The target is an HxlR family DNA-binding transcriptional regulator from Chitinophaga, possibly a single domain of it: MYVKKLPESLEYGVNMTIKVLGGKWKACLLDSIHSGIRRPSDLHRSIPEAPARVLNQQLKVLEELHIIYKKIYPEVPPKVEYYLTEWGTSLLPVIMQMESWGNNYFEKSTENSLLRK

The starting design is a 67-residue minibinder: SEEEVEEAEDSLEDAIWYLDSVLDDPERIDEEELEQARRFVILALEYLKEVSPEAYREAVRRLLERQ

The two are predicted to dock like this:
């Protein structure tokens, strides 16, 4: 039986996760920061296919949602680094599951010519 | 050295990204954060000047063109 309406509690949880991770580069940015790529200059270099302004906008959204924060190092030379919050760290298993599911789906879809139907 | 110039340029890029992020929402500009961001750009520029006066002059030229 197909359901025409979603329960509000399910809409809350899934929709909130999509709100956080939505966009082309957010999951990639979180993974990069977790792996130690934290400076804006390094992040842009590690994702060269992404326009710098788009990366900045997505970093800003993640910061506004309290998923990441930045640290300012007023040393010489000065630097800026992004770090995961506790909430940001807690998203990593979710991202890993999304990656696993997507890779399996893509592999099987490509191999089987999609939907023999 | 080449490594010092690259670090100085990365530091300036970081500082400009920070300043741009502070200025992106004029309704929520935190004066203390703006001052900190401006200091970062100045510090990065001063370091770049010390390491490579040529790279410094080019960076200043590009910044003036951003008006």
């Amino acid at each position: 039986m197909y359901v025409k309406k979603l329960p509000e509690s399910l809409e809350y949880g899934v929709n909130m996760t999509i709100k956080v991770l939505g966009g082309k580069w957010k999951a990639c940015l979180l993974d990069s920061i977790h792996s130690g790529i934290r400076r804006p200059s390094d992040l842009h270099r590690s994702i060269p296919e992404a326009p710098a302004r788009v990366l900045n906008q997505q970093l800003k959204v993640l910061e506004e949602l309290h998923i990441i924060y930045k640290k300012i190092y007023p040393e010489v030379p000065p630097k800026v680094e992004y770090y995961l919050t506790e909430w940001g760290t807690s998203l990593l298993p979710v991202i890993m599951q999304m990656e696993s599911w997507g890779n399996n789906y893509f592999e099987k879809s490509t191999e089987n010519s999609l939907l023999r139907k | 050295s080449e490594e010092e110039v690259e670090e100085a340029e990365d530091s300036l890029e970081d500082a400009i990204w920070y300043l741009d992020s502070v200025l992106d929402d004029p309704e929520r500009i935190d004066e203390e954060e703006l001052e900190q961001a401006r200091r970062f750009v100045i510090l990065a520029l001063e370091y770049l000047k010390e390491v490579s006066p040529e790279a410094y002059r080019e960076a200043v030229r590009r910044l003036l063109e951003r008006q």

The site on the target has a helical side, including P40, S41, H44, R45, N56 and K60, with R39 in an adjoining loop. Its other side consists of strands bearing I72 and V80, joined by a proline-rich loop from P74 to P78. The binder meets this surface with helices 1 and 2. All structures and binding outcomes here are computed predictions, and none has been measured in an experiment.

Binder Y47, in helix 2, rests against target V76 and P77. How does Y47M compare with the starting design, the initial running best?

Prediction: The mutant is predicted to bind more weakly. It cannot be placed reliably on the target, so its contacts are unknown, but a flexible methionine may be a poor substitute for a flat ring against this loop.

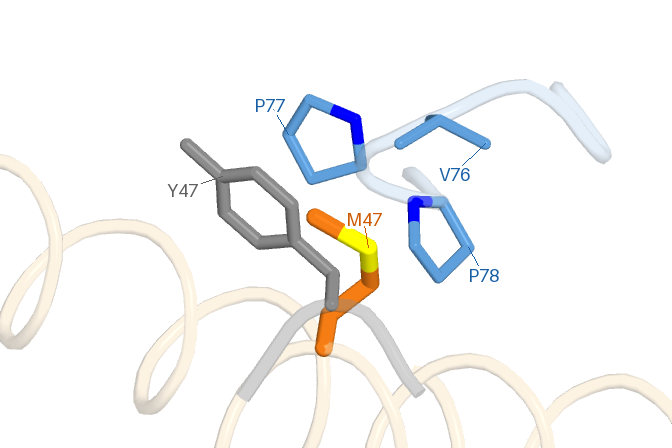
Y47M beside target V76, P77 and P78, with the old side chain in gray, the new one in orange and target residues in blue. Here and below, any dashes link polar atoms that lie close in one sampled model; a bond that most other predictions lack is treated as absent in the text.

In helix 1, binder E7 forms a salt bridge with target R39 and touches target P77. What does E7T do?

Prediction: Predicted affinity is lower, and no dependable binding arrangement emerges. Threonine is short and neutral, so it probably gives up the charge pairing with the arginine.

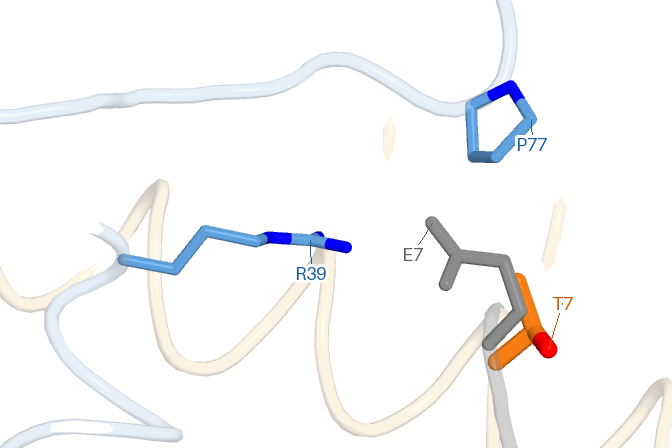
E7T with target R39 and P77.

Binder E13, also in helix 1, lies against target S41. What follows from E13F?

Prediction: There is a large predicted gain, and this mutant becomes the running best. The ring contacts target P40 and H44 as well as S41, while binder W17 gains hydrogen bonds to target N56 and Y82. Phenylalanine plausibly covers the proline and histidine rings in a way that glutamate cannot, and may help seat the tryptophan.

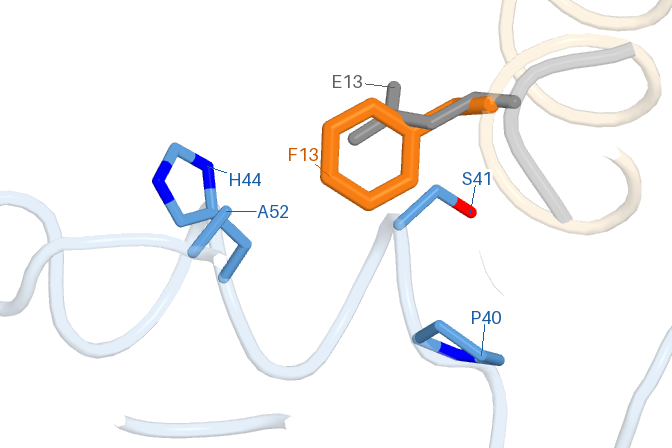
E13F with target P40, S41, H44 and A52.

Next along the helix, binder D14 sits against target R39, P40 and V80. It makes a salt bridge to that arginine and hydrogen bonds to the target's S41 side chain and S41 and V80 backbone. How does D14V fare?

Prediction: The modelled interface deteriorates sharply, leaving the binder's placement uncertain. Valine has no charge or side-chain hydrogen bonding, so it likely leaves the target's polar groups without a partner.

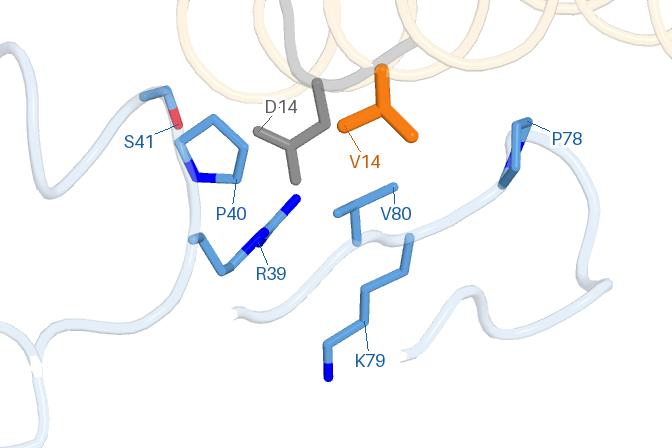
D14V amid target R39, P40, S41 and V80.

Binder F13 now covers target P40, S41 and H44. What is the effect of F13Q?

Prediction: The change is predicted to impair binding, so F13 stays. Glutamine makes no lasting contact, and nearby interactions shift, with binder D14 losing its hydrogen bond to target V80. Both glutamate and glutamine trail phenylalanine, suggesting that the ring supplies something that removing the charge does not.

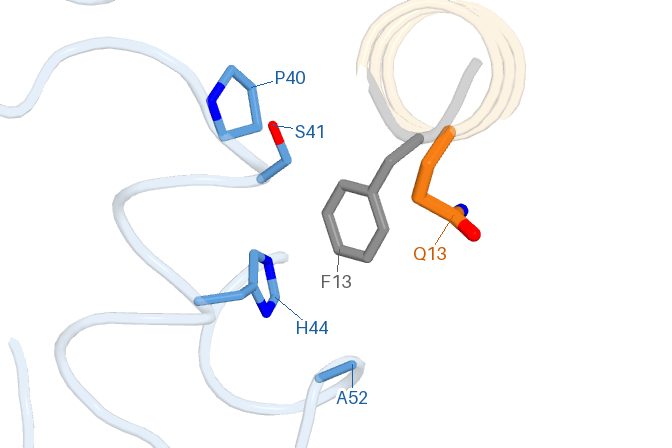
F13Q with target P40, S41, H44 and A52.

Binder I42, in helix 2, has no persistent contact with the target. Does I42R alter binding?

Prediction: Predicted affinity is about the same, and the running best keeps isoleucine. Arginine does not engage the target either, presumably because this position lies outside the interface.

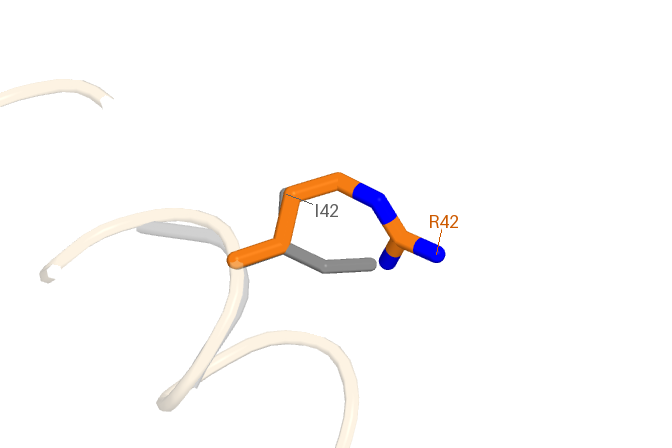
I42R, with no target residue near enough to be drawn.

Binder D14 pairs with target R39 and hydrogen-bonds to target S41 and V80. What happens with D14N?

Prediction: The result is a predicted loss. Asparagine keeps the hydrogen bonds to target S41 but loses the salt bridge and the bond to target V80, while binder S11 parts from target P78. Retaining some hydrogen bonding may explain why it costs less than valine, yet the negative charge appears to matter too.

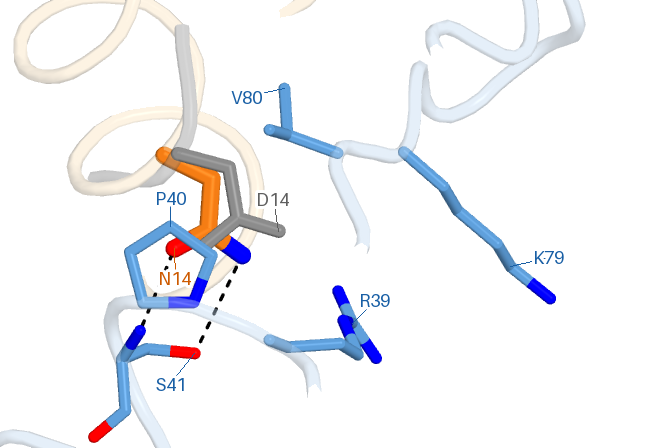
D14N amid target R39, P40, S41 and V80.

Binder D10, in helix 1, touches target S41 and forms a salt bridge with target R45, but lies near the similarly charged target D42. Where does D10S leave the design?

Prediction: Modelled binding is essentially unchanged, and D10 is retained. Serine hydrogen-bonds to target R45, and binder W17 adds packing against target Y82. Relief from charge repulsion may offset the lost salt bridge.

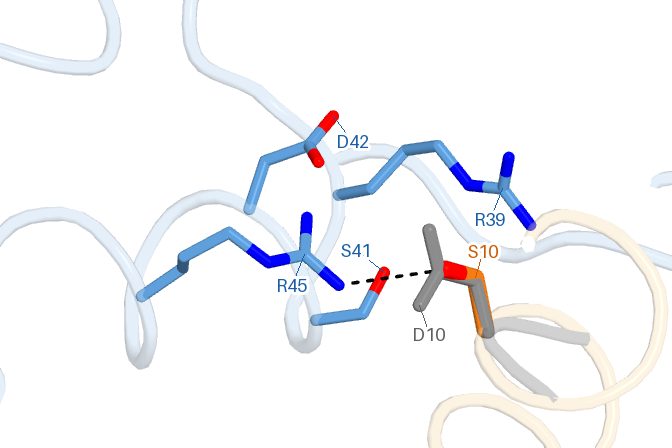
D10S with target R39, S41, D42 and R45.

From helix 1, binder Y18 leans on target I72 in a strand. What comes of Y18Q?

Prediction: The mutant is predicted to bind about as tightly and is not carried forward. Glutamine still touches target I72 and adds a hydrogen bond to target K70. That bond may be balanced by losses elsewhere, including the packing of binder A44 against target P78.

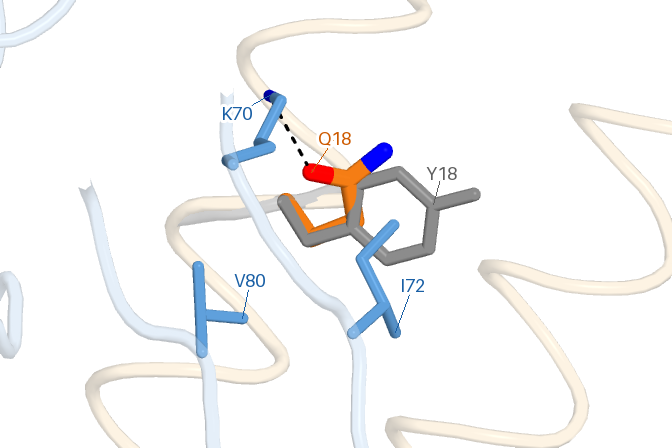
Y18Q with target K70, I72 and V80.

Binder W17, in helix 1, nestles among target P40, A52, L55, N56 and L59, with hydrogen bonds to target N56 and Y82. How does W17M compare?

Prediction: Predicted affinity holds steady, and W17 remains. Methionine reaches target P40, A52 and N56 and preserves the backbone hydrogen bond with N56, while binder F13 extends to target A52. A long nonpolar side chain seems able to serve here without the indole's hydrogen bonds.

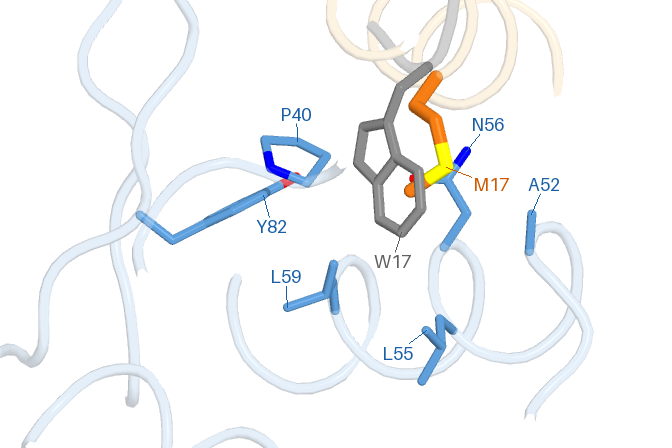
W17M among target P40, A52, L55, N56, L59 and Y82.

Binder Y47 lies on target V76 and P77. What happens when Y47F removes its hydroxyl?

Prediction: There is no appreciable predicted gain or loss, so tyrosine stays. Phenylalanine touches the same residues, although binder A44 loses contact with target P78. Taken with the methionine mutant, this suggests that the ring matters more than the hydroxyl.

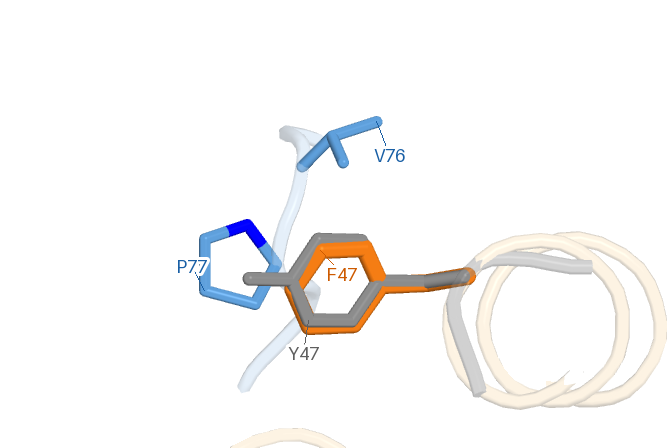
Y47F beside target V76 and P77.

Binder D20, in helix 1, only grazes target N56. What does D20Q bring?

Prediction: Modelled binding stays level, and the change is set aside. Glutamine's contact with that asparagine is just as marginal, which fits a position at the rim of the interface.

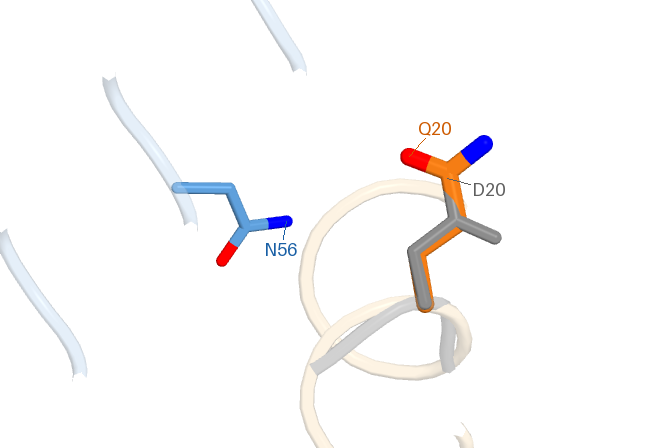
D20Q near target N56.

Early in helix 1, binder E6 brushes target R45. How does the charge reversal E6R play out?

Prediction: Predicted affinity hardly moves, and E6 is kept. The new arginine puts a positive charge near target R45, but flexible side chains at a solvent-exposed edge can probably tolerate that.

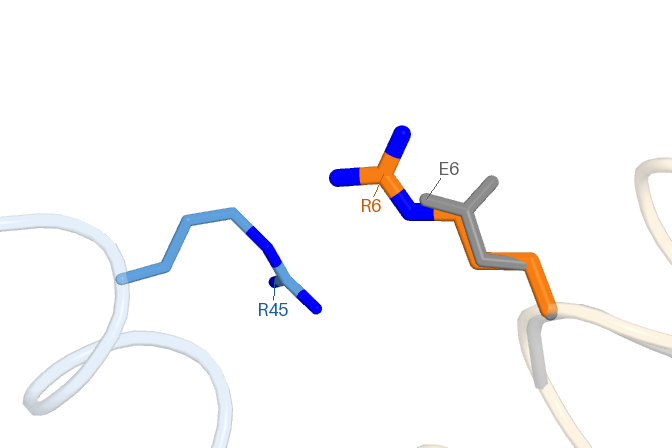
E6R near target R45.

Binder D10 contacts target S41 and pairs with target R45, close to target D42. What is the outcome of D10G?

Prediction: This mutant is predicted to bind more weakly. Glycine scarcely reaches target R39 and S41, and binder A44 loses its contact with target P78. Unlike serine, glycine offers target R45 no side-chain partner, and it may also loosen the helix.

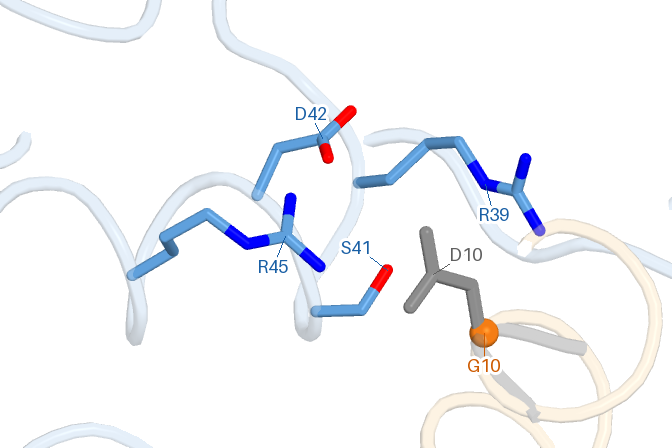
D10G with target R39, S41, D42 and R45.

In helix 2, binder A44 sits against target P78. How does the design respond to A44R?

Prediction: Predicted affinity is far lower, and the complex has no trustworthy modelled arrangement. Arginine is probably too bulky for the space where helix 2 meets the target loop.

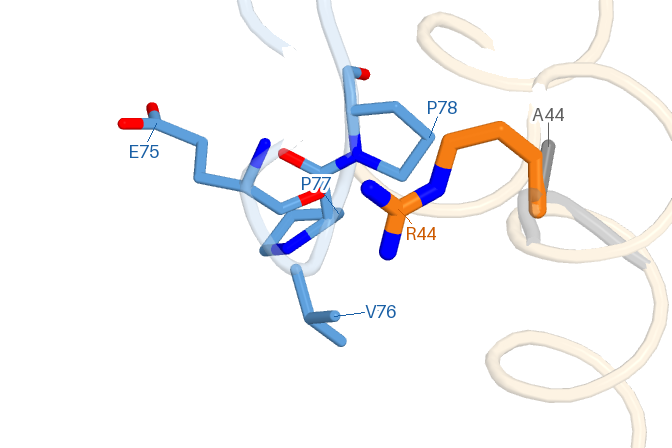
A44R laid onto the earlier design's pose, with target E75, V76, P77 and P78.

Binder W17 spans the target surface from P40 to L59 and hydrogen-bonds to target N56 and Y82. What does W17T yield?

Prediction: A large predicted loss follows. Threonine touches only target P40, and binder D14 loses its hydrogen bond to target V80, although binder S21 gains one to target K70. Since methionine is tolerated, the likely problem is too little nonpolar bulk and reach.

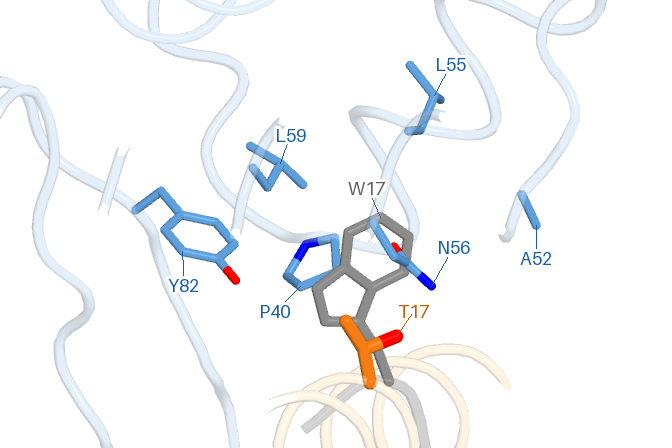
W17T among target P40, A52, L55, N56, L59 and Y82.

Binder F40, in helix 2, contacts target I72, Y73, P74, P78, K79 and V80. How does F40L fare?

Prediction: The mutant is predicted to bind more tightly, making E13F+F40L the running best. Leucine touches only target I72, P74 and P78, while binder L43 newly reaches target P74. The smaller side chain may let helix 2 settle better against the loop, though the contacts alone do not explain the gain.

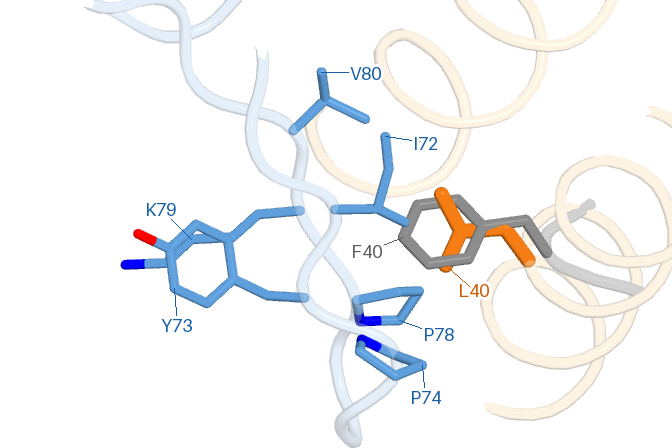
F40L with target I72, Y73, P74, P78, K79 and V80.

Binder D25, in the loop after helix 1, has a glancing contact with target K60. What is the effect of D25P?

Prediction: Modelled binding is much the same, so D25 stays. Proline also only skims target K60, while binder D24 trades its salt bridge to that lysine for a backbone hydrogen bond, possibly an even exchange.

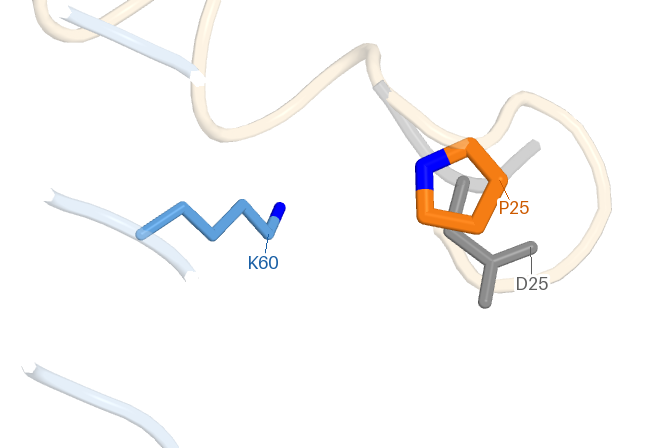
D25P near target K60.

Binder L43, in helix 2, rests on target P74 and P78. What results from L43M?

Prediction: Predicted affinity is about equal, and leucine is retained. Methionine keeps those contacts and reaches target E75, while binder S21 gains a hydrogen bond to target K70. The contacts do not reveal why these additions bring no benefit.

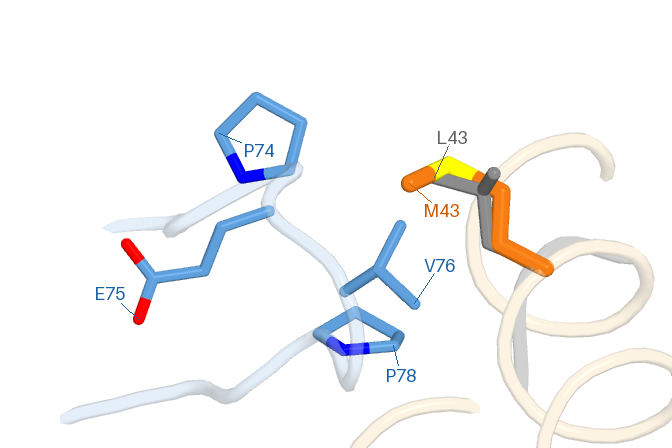
L43M with target P74, E75, V76 and P78.

The best design overall is E13F+F40L, which has a confidently modelled interface and is predicted to bind far more tightly than the start: SEEEVEEAEDSLFDAIWYLDSVLDDPERIDEEELEQARRLVILALEYLKEVSPEAYREAVRRLLERQ

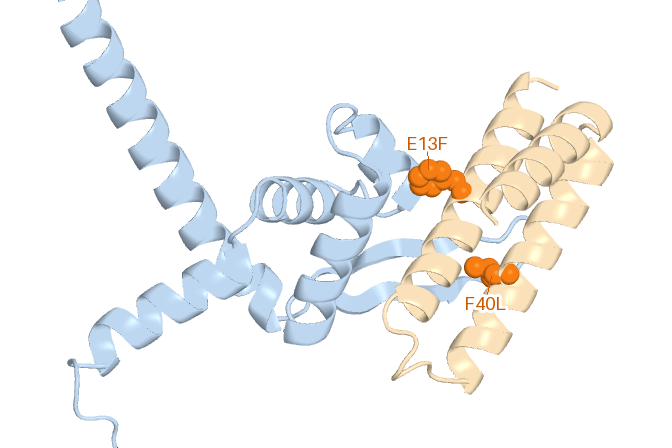
The final complex, with the target in pale blue, the binder in pale orange and the side chains changed by E13F+F40L as orange spheres.

Against this target, the predictions favor a charged anchor flanked by large nonpolar side chains on helix 1. Binder position 14 does best as aspartate, meeting target R39, S41 and V80. Binder position 13 favors phenylalanine over target P40 and H44, and position 17 needs the reach of tryptophan or methionine. Binder E7 is worth keeping opposite target R39, while position 10 accepts aspartate or serine as a partner for target R45.

On binder helix 2, the predictions favor a close fit to the target's proline-rich loop: leucine over phenylalanine at 40, leucine or methionine at 43, a small alanine at 44 and an aromatic ring at 47. The changes tried at binder positions 6, 18, 20, 25 and 42 make little predicted difference. Those most to be avoided are valine at 14, threonine at 17 and arginine at 44, followed by threonine at 7, glycine at 10, asparagine at 14 and methionine at 47. At 13, neither glutamate nor glutamine is predicted to match the ring.